The target is the eukaryotic large ribosomal subunit protein eL30, and the binder is a 124-residue nanobody. All structures and binding outcomes here come from computation, not experiment.

Target sequence: MVATKKTKKSLESINSRLQLVMKSGKYVLGYKQTLKMIRHGKVKLVILANNCPALRKSEVEYYAMLAKTGVHHYSGNNIELGTACGKYYRVCTLAIIDPGDSDIIRNMPEQTGEK

Starting nanobody: QVQLQESGGGLVQAGGSLRLSCAASGRTSDIKIMGWFRQAPGKEREFVAAVYLSDGIAYYADSVKGRFTISRDNAKNTVFLQMNSLKPEDTAVYYCAGLSDDDGGFDLEDFDYWGKGTQVTVSS

Computed backbone of the complex, before any changes:
């Protein structure tokens, strides 16, 4: 029995969707700027690297919850997330203000698997 | 609460070298990244180099890669910028900068602390 083949397009990685945000959308990088934008009500999605310090992660999740902003826990570390954003430096926290041409907001896992 | 003091600027001939120092004082435990920006007359202040104080990993602007080296001495709360193979286009006021967060970009608006700057002039 062979698993049904799906197009790679429909399973496009979050990295590809992030790259499109970087080219066509609006965003901020880093913990400080992310909190600032959450407080201003500008953020559509927050992304946290898998090695975000526990206290920082909890704080960002709390403010995102108050603002009713979704949080995605990226599977890679802050080096990998920085690279996915097209940067040479580490990024642990980022906020998407406007996804631009990216479907990253529509394709977040928490919307597809309610349990 | 944090003071940054640059030193080591001056006049040097093209092809020469200079070493800048930046000493941090005050609440230095808050600083996670230190770096250098520069501003030539009539131009915007631009990123040069930065180093994570925790592990010494450094990042450089493309225009200075291979010529400049940033390093740190955590015991003295000091960072250095070794500038080799200097060119007239490196002429600028060099600013030391500090960032209290180890997450995010190296844009001007992200840095929390700034020194007063030191002039570097490279004659042809």
């Amino acid at each position: 029995m062979v698993a049904t083949k799906k197009t790679k397009k429909s399973l496009e990685s979050i990295n590809s969707r992030l790259q499109l945000v970087m080219k066509s959308g609006k965003y901020v990088l880093g913990y400080k700027q992310t909190l600032k934008m959450i407080r201003h009500g500008k953020v559509k999605l927050v992304i946290l690297a898998n090695n975000c310090p526990a206290l920082r992660k909890s704080e960002v999740e709390y403010y995102a919850m108050l603002a009713k902003t979704g949080v995605h826990h990226y599977s890679g570390n802050n080096i990998e997330l920085g690279t996915a954003c097209g940067k040479y430096y580490r990024v642990c926290t980022l906020a998407i203000i406007d996804p631009g041409d990216s479907d990253i907001i529509r394709n977040m896992p928490e919307q597809t698997g309610e349990k | 609460q944090v003071q940054l003091q640059e030193s080591g600027g001056g006049l040097v001939q093209a092809g020469g070298s200079l070493r800048l120092s930046c000493a941090a004082s005050g609440r230095t435990s808050d600083i996670k990244i230190m770096g250098w920006f520069r501003q030539a007359p009539g131009k915007e202040r631009e990123f040069v180099a930065a180093v994570y104080l925790s592990d010494g990993i450094a990042y450089y602007a493309d225009s200075v890669k291979g010529r400049f080296t940033i390093s740190r001495d955590n015991a003295k709360n000091t960072v250095f910028l070794q500038m080799n193979s200097l060119k007239p286009e490196d002429t600028a006021v060099y600013y030391c900068a500090g960032l209290s967060d180890d997450d995010g970009g190296f844009d001007l608006e992200d840095f929390d602390y700034w020194g007063k700057g030191t002039q570097v002039t490279v004659s042809s």

Numbering is sequential along each chain, with no antibody scheme. The starting design sits on the target through CDR2 and CDR3. In CDR2, Y52 and D55 hold target R90, while Y59 lies against target Y88 and Y89. In CDR3, D103 nestles against target G30, Y31 and C92, hydrogen bonding to the backbone of Y31, C92 and T93 and to the T93 side chain. Binder D101, D102 and D103 form salt bridges with target R56, D112 pairs with target K32, and F106 rests on target Y89.

Each step makes its swaps on the template, the best design so far.

## Step 1: G105P+D110I

The G105P+D110I variant's predicted engagement with the target intensifies. Both CDR3 positions previously only grazed the target. Now P105 sits against target L29 and Y89, and the backbone of I110 hydrogen bonds to target K32. Binder G104 gains a backbone-to-backbone hydrogen bond with target R90, although Y59 leaves target Y89 and D102 loses its bridge to target R56. Proline may both stiffen the loop and cover a hydrophobic patch, but the credit belongs to the pair. This variant becomes the template.

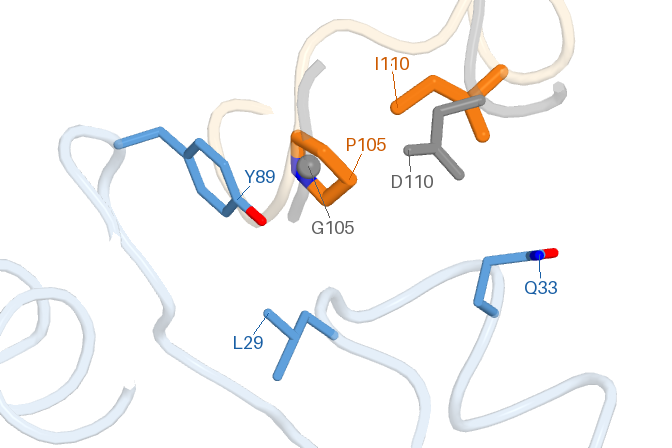
G105P+D110I near target L29, Q33 and Y89, with old side chains in gray, new ones in orange and target residues in blue. In every panel, a dashed line is a polar contact in that particular model; the text follows the consensus of the predictions, so the two can differ.

## Step 2: S54I+G104R

S54I+G104R appears in the model to impair binding. Position 54 gives up a faint contact with target R90. R104 loses the glycine's backbone bond to R90 and brings a positive charge close to target K32, which probably repels it. Binder D112 also loses its bridge to K32, though D102 regains target R56. The template stays.

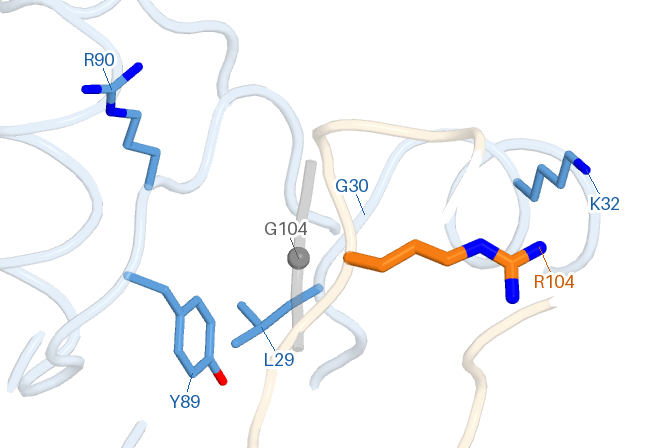
G104R with target L29, K32, Y89 and R90.

## Step 3: D103E+D112G

If D103E+D112G goes ahead, the template is expected to be by far the better binder. The variant cannot be placed reliably, so its contacts are unknown. Glutamate keeps the charge at 103, but its extra carbon may push the carboxylate out of register with the backbone of target Y31, C92 and T93. Glycine at 112 also removes a partner for target K32.

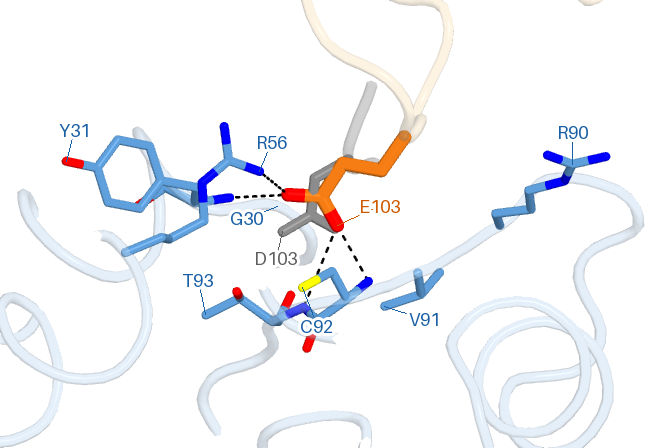
D103E with target Y31, R56, C92 and T93.

## Step 4: D55Q+D103G

The D55Q+D103G variant's computed engagement fades sharply, and its position on the target is uncertain. Glutamine cannot keep D55's salt bridge with target R90, and glycine has no side chain to supply D103's hydrogen bonds. Either loss could matter. The template is unchanged.

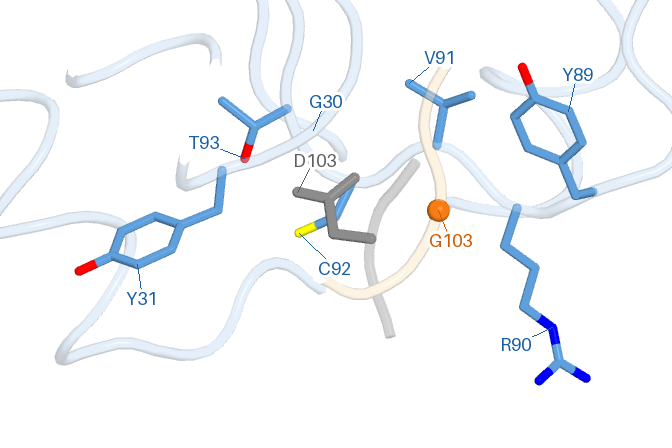
D103G with target G30, Y31, C92 and T93.

## Step 5: D103V+P105W

D103V+P105W appears to impair predicted binding severely, leaving no trustworthy placement. Valine offers nothing to the backbone groups that D103 bonds with. Tryptophan may be too large for the spot where P105 meets target L29 and Y89. Neither swap is kept.

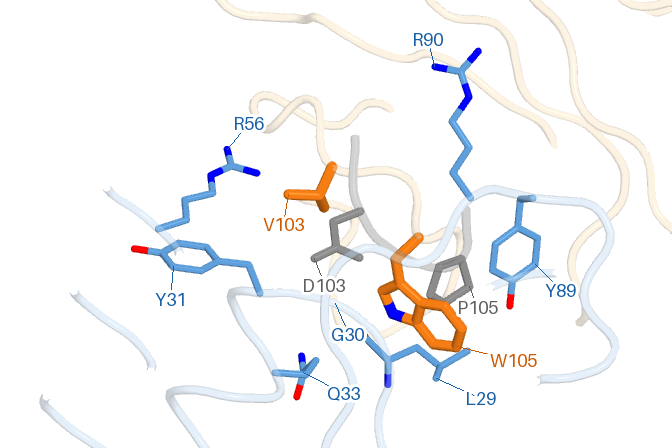
D103V+P105W with target L29, G30, Y31 and Y89.

## Step 6: S100I+D103K

With S100I+D103K, the template is predicted to remain much the stronger binder. The model cannot settle the variant on the target. Binder S100 only brushes target K32, so suspicion falls mainly on the lysine, which replaces a hydrogen bond acceptor with a long positive side chain near target R56.

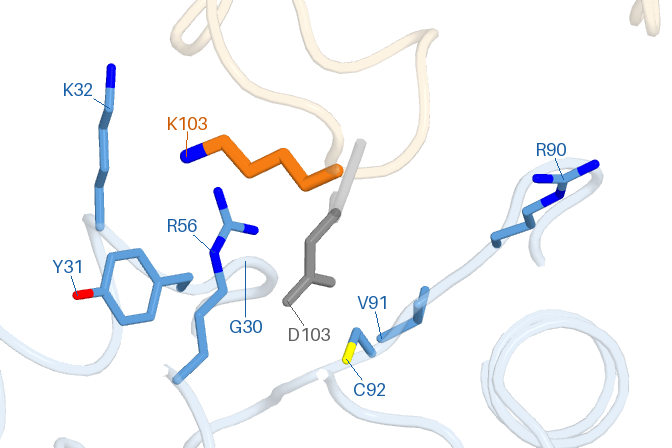
D103K with target Y31, K32, R56 and C92.

## Step 7: D103T+D112S

The D103T+D112S variant's modelled engagement drops steeply, again without a reliable placement. Small hydroxyl side chains can hydrogen bond, but they cannot keep the salt bridges from D103 to target R56 and from D112 to target K32. Threonine probably also fails to reproduce the carboxylate's bonding geometry. The template stands.

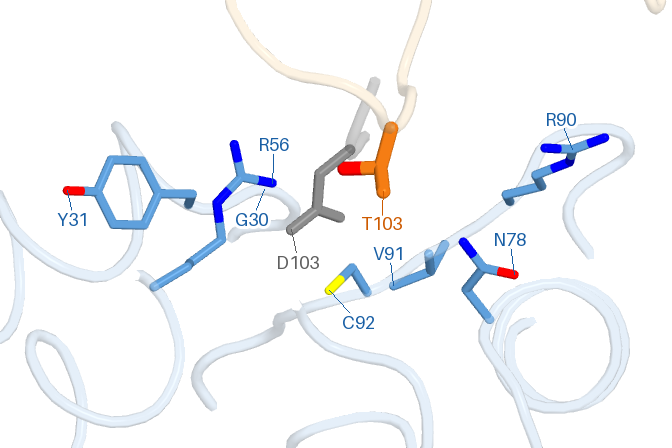
D103T with target G30, Y31, R56 and C92.

## Step 8: I57T+D101K

I57T+D101K appears to weaken computed binding greatly, and the variant's placement is unresolved. Binder I57 only skims target R90, whereas D101 forms a salt bridge with target R56. Reversing the charge beside that arginine is the likelier cause, though it is not tested alone. Both swaps are dropped.

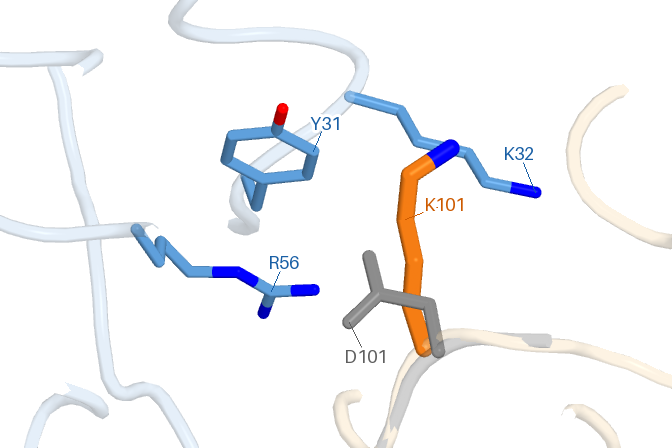
D101K laid onto the earlier design's pose, with target Y31, K32 and R56.

## Step 9: D55N+F106L

If D55N+F106L goes ahead, the template is expected to be the better binder. N55 keeps a hydrogen bond to target R90 but cannot form the salt bridge. L106 hardly reaches target Y88 and Y89, where the broader phenylalanine ring lay against both. Binder D102 picks up a bridge to R90, apparently too little to compensate.

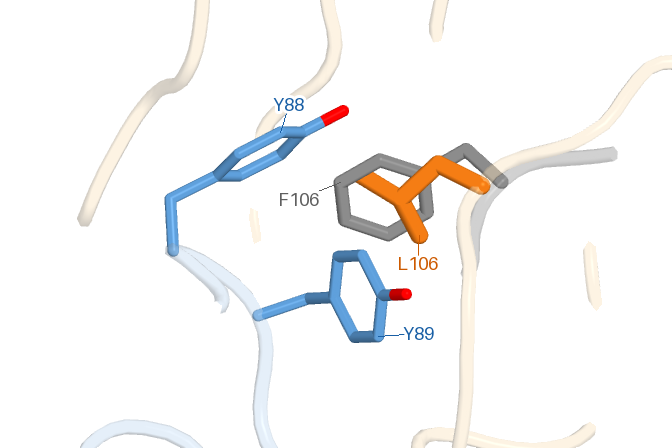
F106L with target Y88 and Y89.

## Step 10: D55N+P105V

The D55N+P105V variant's predicted engagement falls a long way, with no dependable placement. D55N allowed a defined interface in step 9, which points to P105V or to the combination. Valine is hydrophobic enough for target L29 and Y89, but it lacks proline's ring and may favor a different loop shape. The template is retained.

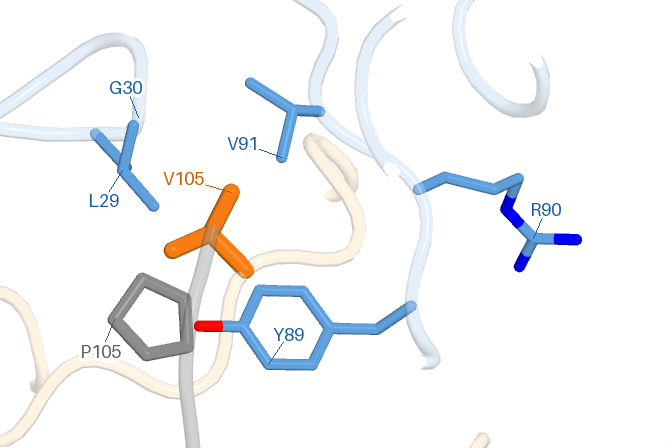
P105V with target L29, Y89 and R90.

## Step 11: I57V+S100N

I57V+S100N appears to improve modelled binding. V57 grazes target R90 just as isoleucine did, and N100 makes no lasting contact where serine brushed target K32. The contacts do not explain the gain. This variant becomes the template.

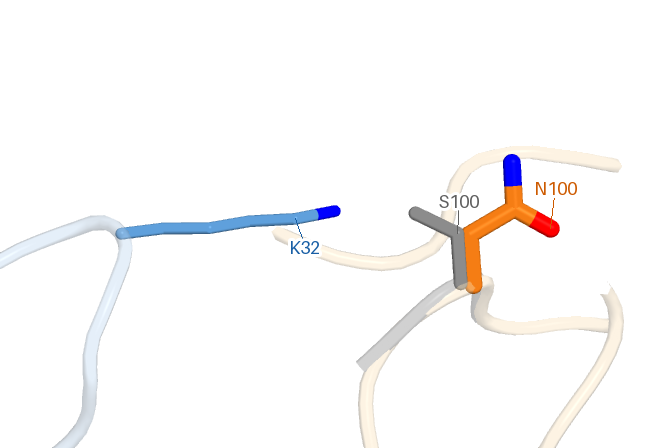
S100N with target K32.

## Step 12: P105G+F106L

With P105G+F106L, the template is predicted to stay the stronger binder. G105 leaves target L29 and only skims Y89, while L106 this time keeps contact with target Y88 and Y89. Binder F47, V57 and Y59 gain contact with target Y88, R90 and Y89, respectively. However, Y52 and Y59 lose their hydrogen bonds to the target backbone, and D103 loses its bridge to target R56. The pattern suggests that the interface shifts, trading polar bonds for less useful surface contact.

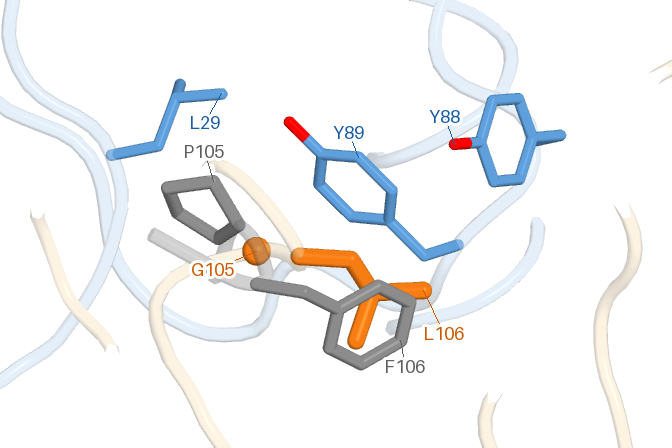
P105G+F106L with target L29, Y88 and Y89.

## Step 13: Y52D+G104D

The Y52D+G104D variant's computed engagement fades drastically, and its placement is uncertain. Extra acids might seem to suit target R90, but binder Y52 lies against that residue, and both Y52 and G104 bond to its backbone. Aspartate lacks the tyrosine's ring and reach, and position 104 may tolerate side chains poorly. The template stays.

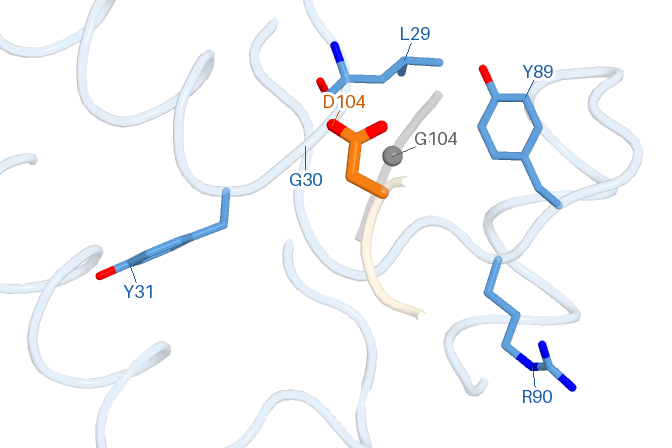
G104D with target L29, G30, Y89 and R90.

## Step 14: Y59H+D101H

Y59H+D101H appears to impair predicted binding. H59 keeps the tyrosine's contact and backbone hydrogen bond with target Y88. H101 touches and hydrogen bonds to target R56 but loses the salt bridge, and binder D103 eases away from target Y31. Together with step 8, this suggests that position 101 prefers a negative charge. Neither swap is kept.

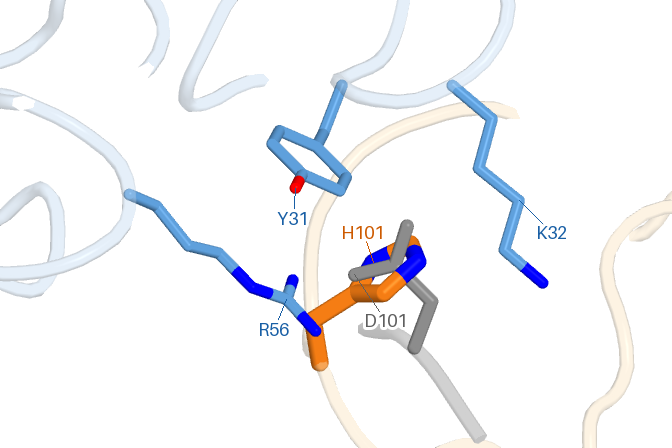
D101H with target Y31, K32 and R56.

## Step 15: D102E+D103V

If D102E+D103V goes ahead, the template is expected to bind far better than the variant, which cannot be placed with confidence. D102E is a conservative swap at a position only loosely touching target R56 and R90. As in step 5, valine at 103 removes the carboxylate that bonds to target Y31, C92 and T93, and is the likelier cause.

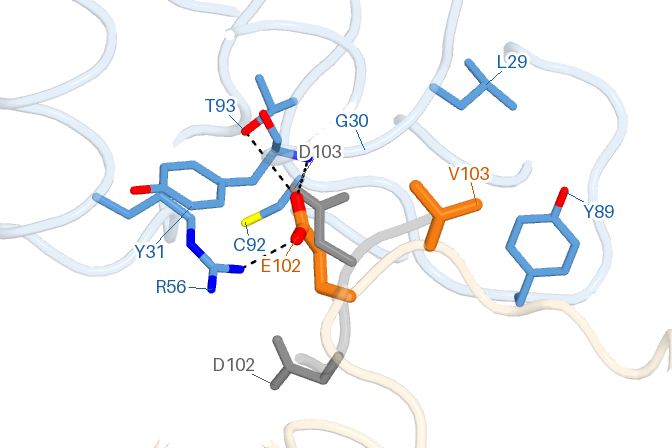
D102E+D103V with target Y31, R56, C92 and T93.

## Step 16: K32Y+L99R

The K32Y+L99R variant's predicted engagement intensifies greatly. Binder position 32, in CDR1, has no lasting target contact before or after, and R99 loses leucine's slight touch on target K32. The changes show up elsewhere: binder D101 switches its salt bridge from target R56 to target K32, I110 settles against target Q33, and D103 gives up its bridge to R56. The swaps may reshape CDR3 indirectly, but the contacts do not clearly account for so large a gain. Both are kept.

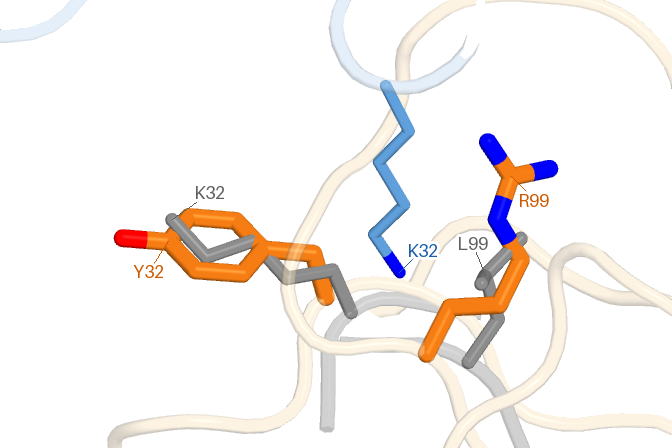
Binder swaps K32Y+L99R with target K32.

## The final design

The best design is the step 16 variant, carrying K32Y+I57V+L99R+S100N+G105P+D110I. It is predicted to bind far better than the start, and its modelled interface is confident.

Final nanobody: QVQLQESGGGLVQAGGSLRLSCAASGRTSDIYIMGWFRQAPGKEREFVAAVYLSDGVAYYADSVKGRFTISRDNAKNTVFLQMNSLKPEDTAVYYCAGRNDDDGPFDLEIFDYWGKGTQVTVSS

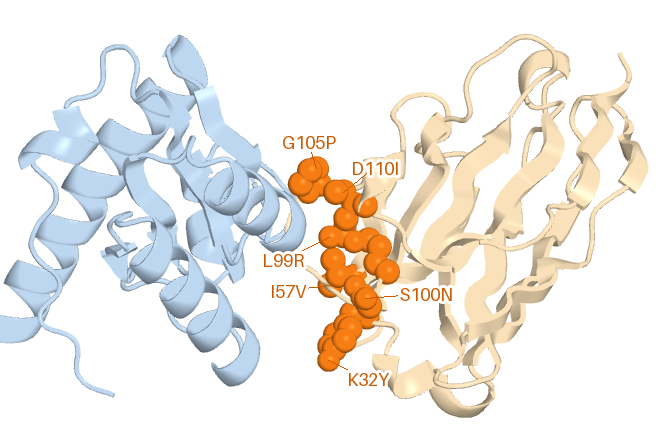
The whole final complex, with the target in pale blue, the binder in pale orange and side chains that differ from the start as orange spheres.

## What the target wants

Above all, the predictions favor aspartate at binder position 103, bonded to the backbone of target Y31, C92 and T93. Every replacement, even glutamate, comes with a large predicted loss, though always alongside another swap. The final design lacks D103's bridge to target R56, so fit and hydrogen bonding probably matter more than that pairing.

The target's basic residues favor acidic partners. In the final design, binder D55 pairs with target R90, D102 with target R56, and D101 and D112 with target K32, which also hydrogen bonds to N100 and the backbone of I110. Binder Y52 and G104 hold the backbone of R90. The hydrophobic surface favors rings: P105 against target L29 and Y89, F106 against Y89, and Y59 against Y88. Binder I110 adds contact with target Q33.

The predictions argue against replacing D103, neutralizing D55 or D101, adding a side chain at 104, or trading away the rings at 52, 105 and 106. Positive charge looks unfavorable at 101, 103 and 104, yet R99, which makes no steady target contact, is part of the design with the best predicted binding.